Mutating a nanobody against a bacterial nucleotidyl transferase domain protein

The target was a bacterial polymerase nucleotidyl transferase domain-containing protein: MMQLSFRILLMTMRPSVALHARRYAVLAATQRFGVSNPRVFGSVLRGTDTEGSDLDLLVDAKPGTTLFDLGGLKDELEEALGITVDVLTPADLPAKFRAAVLAEARAI

The starting design was a 119-residue nanobody: EVQLVESGGGLVQPGRSLTLSCAASGFFSSSAIDGWYRQAPGKQRELVAAIFFSYTYYADSVKGRFTISRDNAKNSIYLQMNSLRPEDTALYYCARGVVGNGEIIESYWGQGTQVTVSS

Nothing was measured in a lab, so every structure and outcome here is a computed prediction. Numbering runs sequentially along each chain, without an antibody scheme.

CDR2 made most of the starting contacts, setting F52, F53, Y55 and Y57 against a surface that included target F41, L88, P94 and F97. Binder I33 in CDR1 and V99 in CDR3 also leaned on target P94, while binder G102 paired with the target backbone. Each mutant was built on the best design so far, called the template.

1. S54V and Y57D changed two CDR2 residues: the serine had hydrogen-bonded to target R46, and the tyrosine had rested on target K96 and F97. In the prediction, this mutant looked like a better binder than the template, and both mutations were kept. V54 sat against target G42 and R46, while D57 retained the tyrosine's neighbours and added a salt bridge to target K96. That charge pair plausibly helped, but neither mutation was tested alone.

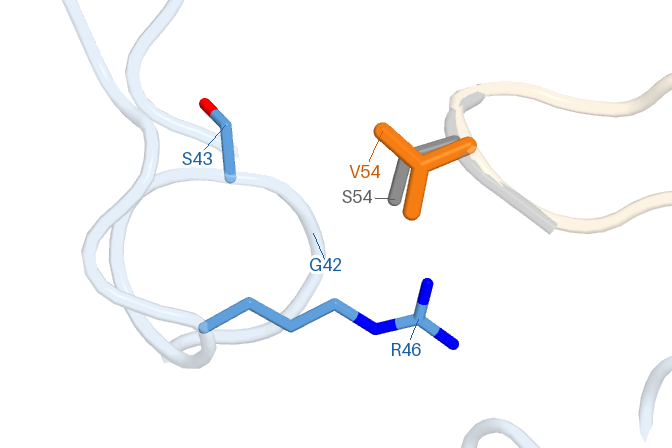
S54V beside target G42, S43 and R46, with the old side chain gray, the new one orange and target residues blue. Only one of the repeated predictions is pictured each time, with dashes for its possible hydrogen bonds; the discussion ignores those that don't recur across predictions.

2. S31H and D57L replaced a CDR1 serine with no lasting contact and the aspartate paired with target K96. Together they were expected to leave the complex about as stable as before, so the template stayed. H31 reached target L88, and L57 lay against target K96 and F97 without a salt bridge. Binder S30 also lost its hydrogen bond to target D54. Gains and losses may have cancelled.

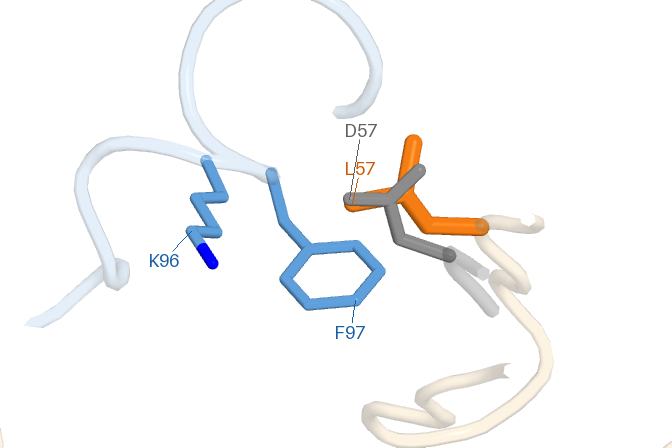
D57L beside target K96 and F97.

3. F52S removed the CDR2 ring that lay on target L93, P94 and F97. The binder's predicted grip loosened sharply. The mutant could not be placed reliably, so its contacts were unknown, but serine was probably too small and polar for this hydrophobic patch.

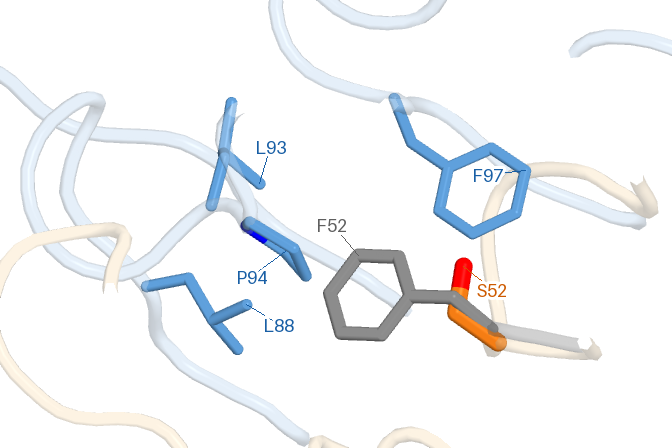
F52S laid onto the earlier design's pose, with target L88, L93, P94 and F97.

4. S30R and F52L changed a CDR1 serine that hydrogen-bonded to target D54 and D86, along with that same ring. With both made, predicted binding went far down. No trustworthy pose emerged, and this pair alone could not show which mutation was responsible.

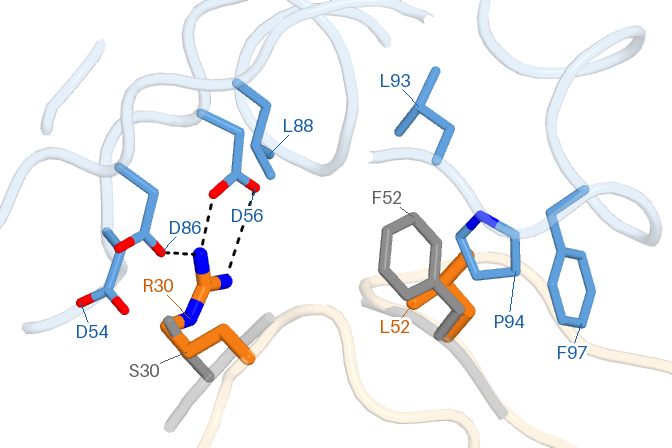
S30R and F52L with target D54, D86, L93, P94 and F97.

5. S31F and F52Y put a ring on the unengaged CDR1 position and a hydroxyl on the ring facing target L93, P94 and F97. The computed change in binding was a decrease, and the pose was again uncertain. A hydroxyl might have been unwelcome in that greasy patch, though the bulk of F31 could also have been the cause.

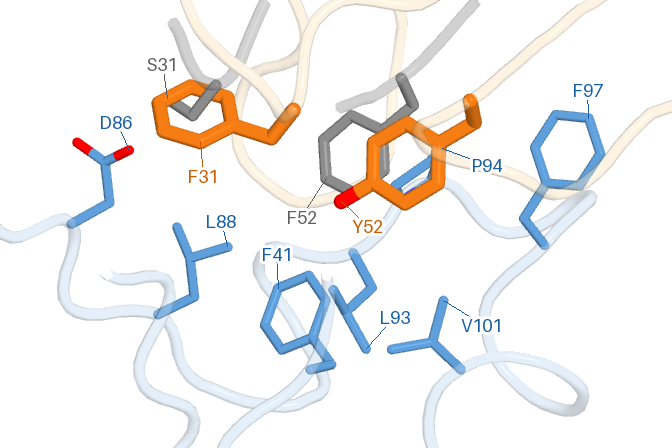
F52Y and S31F with target residues including L88, L93, P94 and F97.

6. F53R replaced a CDR2 phenylalanine that touched target F41, D56, D86 and L88. As far as predicted binding went, it was beneficial, and it joined the template. R53 gave up target F41 and L88 but formed salt bridges with target D56 and D86. A positive side chain likely suited those neighbouring carboxylates better than a nonpolar ring had.

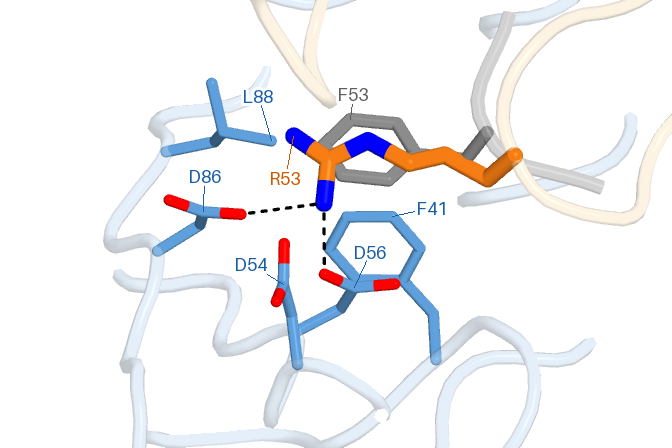
F53R among target F41, D54, D56, D86 and L88.

7. F52M and G102W altered the ring on target L93, P94 and F97 and the CDR3 glycine whose backbone bonded to target A91 and A95. The modelled mutant looked neither better nor worse than the template and was not kept. M52 held target P94 and F97 but lost L93. W102 lay against target P90, A91 and R98, kept the A91 backbone bond and traded the A95 bond for one to R98. Its added packing may have offset a loss at binder position 52.

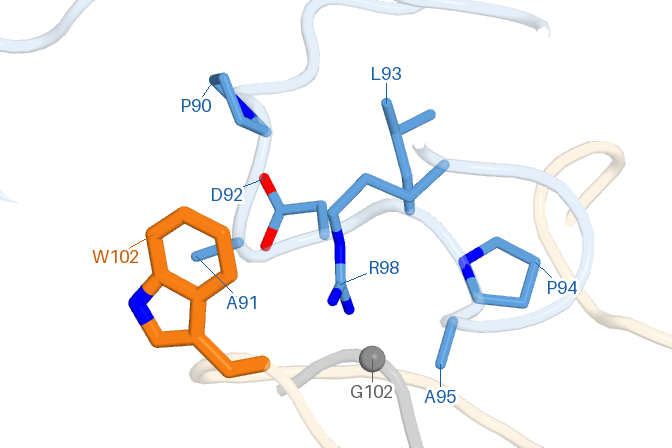
G102W with target residues including P90, A91, A95 and R98.

8. Y55W enlarged a CDR2 tyrosine that touched target F41, G42, R46, F97, V101 and E104, with hydrogen bonds to E104 and the G42 backbone. It was expected to weaken the complex greatly. W55 kept most of those neighbours and reached target A100, but lost R46 and the G42 hydrogen bond. The indole apparently could not reproduce the way tyrosine linked two parts of the target.

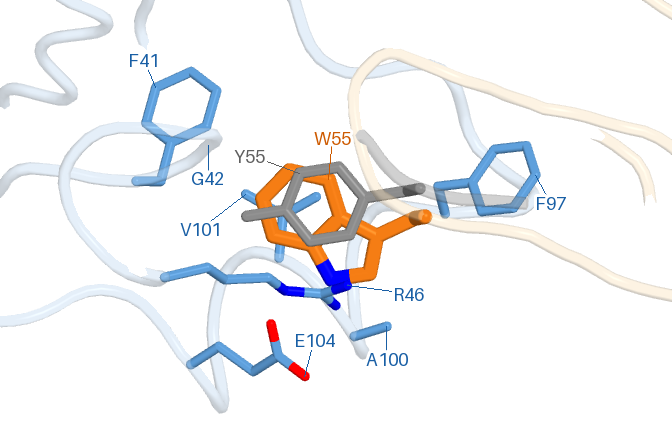
Y55W among target F41, G42, R46, F97, A100, V101 and E104.

9. F52L, now alone, replaced the ring covering target L93, P94 and F97. The modelled grip became much looser. L52 still touched target P94 and F97 but not L93, suggesting that leucine filled the patch poorly. Methionine had lost the same contact without a net penalty, so either its flexibility or the accompanying G102W may have compensated.

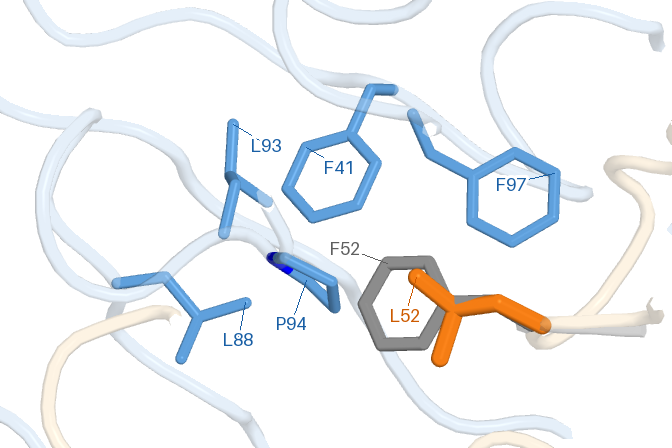
F52L with target F41, L88, L93, P94 and F97.

10. S31N lengthened the CDR1 serine that had no steady partner. Predicted binding went up, and the mutation was carried forward. N31 hydrogen-bonded to the backbone of target D92, which the amide could probably reach more easily than serine's short hydroxyl.

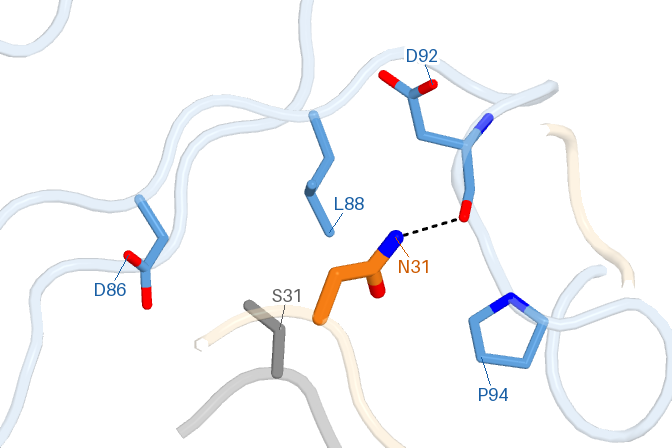
S31N with target D86, L88, D92 and P94.

11. G97D and S107T changed two CDR3 residues, neither in regular contact with the target. For computed binding the pair was beneficial, and both entered the template. Neither new residue made a steady contact either, so the contacts did not explain the gain. An effect on loop shape was one possibility.

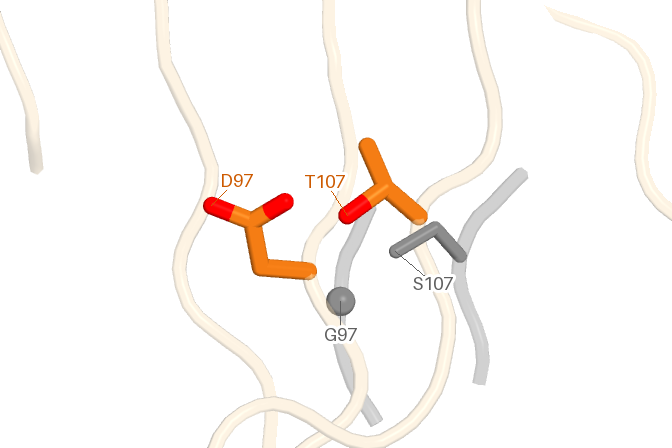
G97D and S107T, with no target residue near enough to draw.

12. G102I put a branched side chain on the glycine bonded to the backbone of target A91 and A95. In the prediction it looked like a far worse binder than the template. I102 only grazed target A91 and D92, and both backbone bonds were gone. Since tryptophan had been tolerated here alongside F52M, branching next to the backbone was a likelier problem than size.

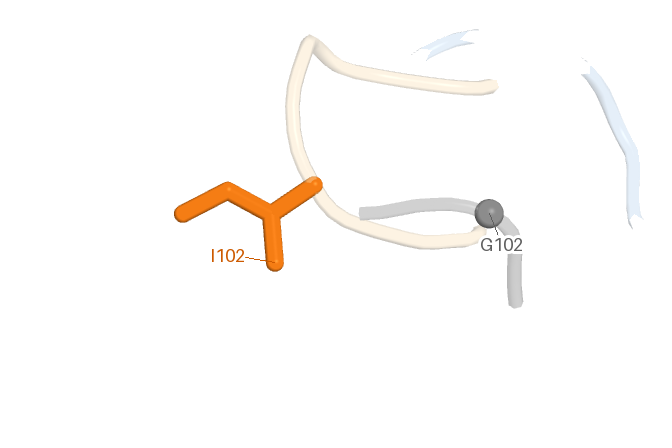
G102I with the old binder laid onto the new pose and no target residue near enough to draw.

13. V54M and N101I replaced a CDR2 valine that touched target G42, S43 and R46, with a backbone bond to R46, and a CDR3 asparagine that brushed target A91. They were expected to weaken the complex considerably. M54 extended to target T48 but lost the backbone bond, and I101 only skimmed target A91 and D92. Binder Y55 also lost its hold on target F41 and G42. The longer methionine may have displaced this neighbour, although N101I could not be cleared.

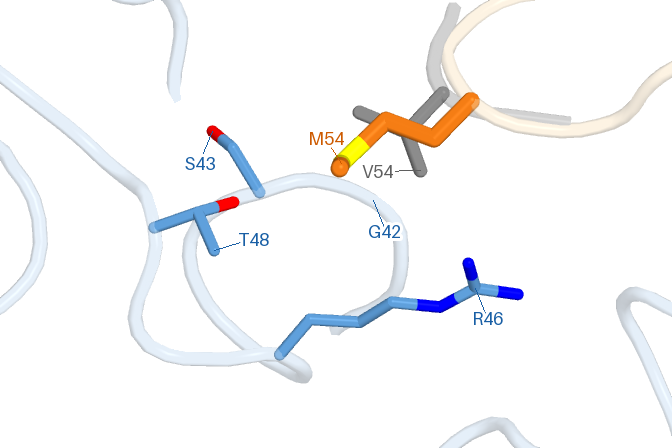
V54M beside target G42, S43, R46 and T48.

14. G102V placed a smaller branched residue at the glycine paired with target A91 and A95. Predicted binding dropped steeply. V102 touched target A91 but made neither backbone bond, while binder N31 lost target D92 and binder V99 lost target P94. Like isoleucine, valine branches at its beta carbon, which probably disfavoured the backbone shape needed here.

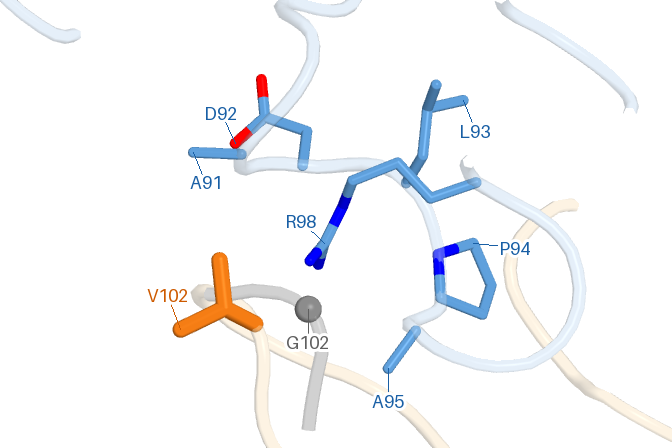
G102V with target residues including A91, D92, P94 and A95.

15. D57E added a methylene to the aspartate that touched target F97 and formed a salt bridge with target K96. The computed change in binding was essentially none, and the template kept D57. E57 made the same contacts, suggesting that the flexible lysine could accommodate either length.

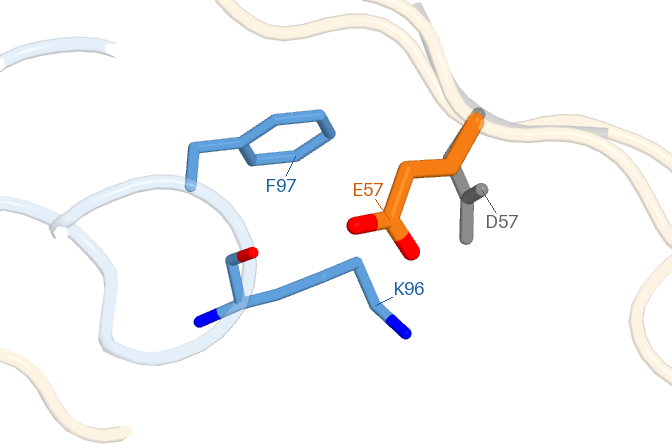
D57E beside target K96 and F97.

16. Y55V shrank the tyrosine that linked target G42 and E104 and touched the residues around them. For predicted binding, it was detrimental. V55 retained only target F97, while binder F52 picked up target V101. Losing both hydrogen bonds and most of the packing was the likely cost.

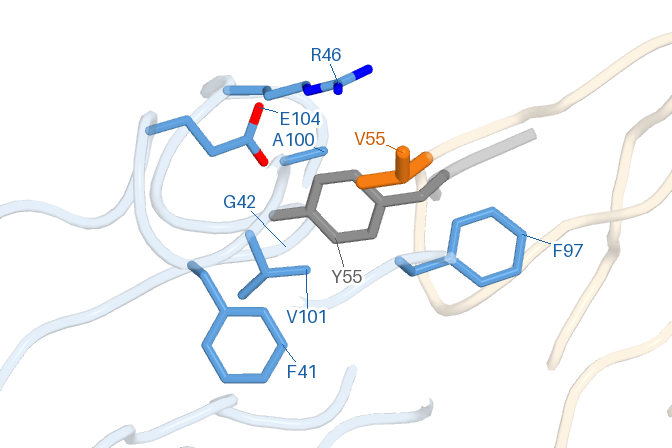
Y55V among target F41, G42, R46, F97, A100, V101 and E104.

The best design was mutant 11, carrying S31N, F53R, S54V, Y57D, G97D and S107T. It was predicted to bind far better than the start, with a confidently modelled interface.

Its sequence was: EVQLVESGGGLVQPGRSLTLSCAASGFFSSNAIDGWYRQAPGKQRELVAAIFRVYTDYADSVKGRFTISRDNAKNSIYLQMNSLRPEDTALYYCARDVVGNGEIIETYWGQGTQVTVSS

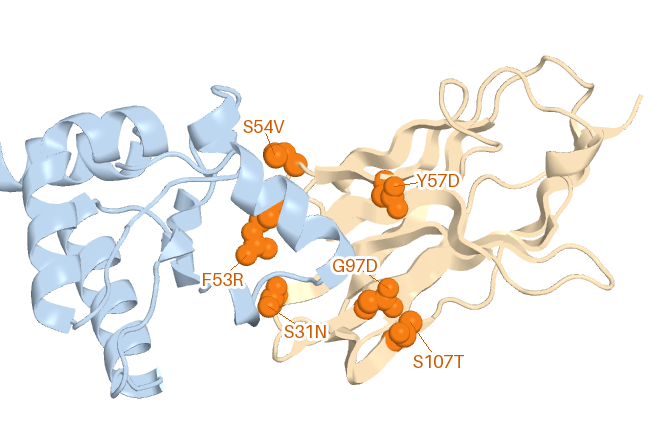
The final complex, with the target pale blue, the binder pale orange and side chains that differ from the start as orange spheres.

For this target, the predictions favoured an aromatic core in CDR2: F52 on target L93, P94 and F97, supported by binder I33, and Y55 linking target G42 and E104. Around it they favoured complementary charges, with R53 facing target D56 and D86. Either acid suited binder position 57 opposite target K96, although leucine there was tolerated alongside S31H. Asparagine at binder position 31 supplied a hydrogen bond to the target backbone, and glycine at 102 preserved the pairing with target A91 and A95. Binder V54, D97 and T107 were favoured only as parts of double mutants.

The predictions argued against leucine or serine at binder position 52, tryptophan or valine at 55, and beta-branched residues at 102. Tyrosine at 52 and methionine at 54 were also suspect, though each was seen only with a second mutation.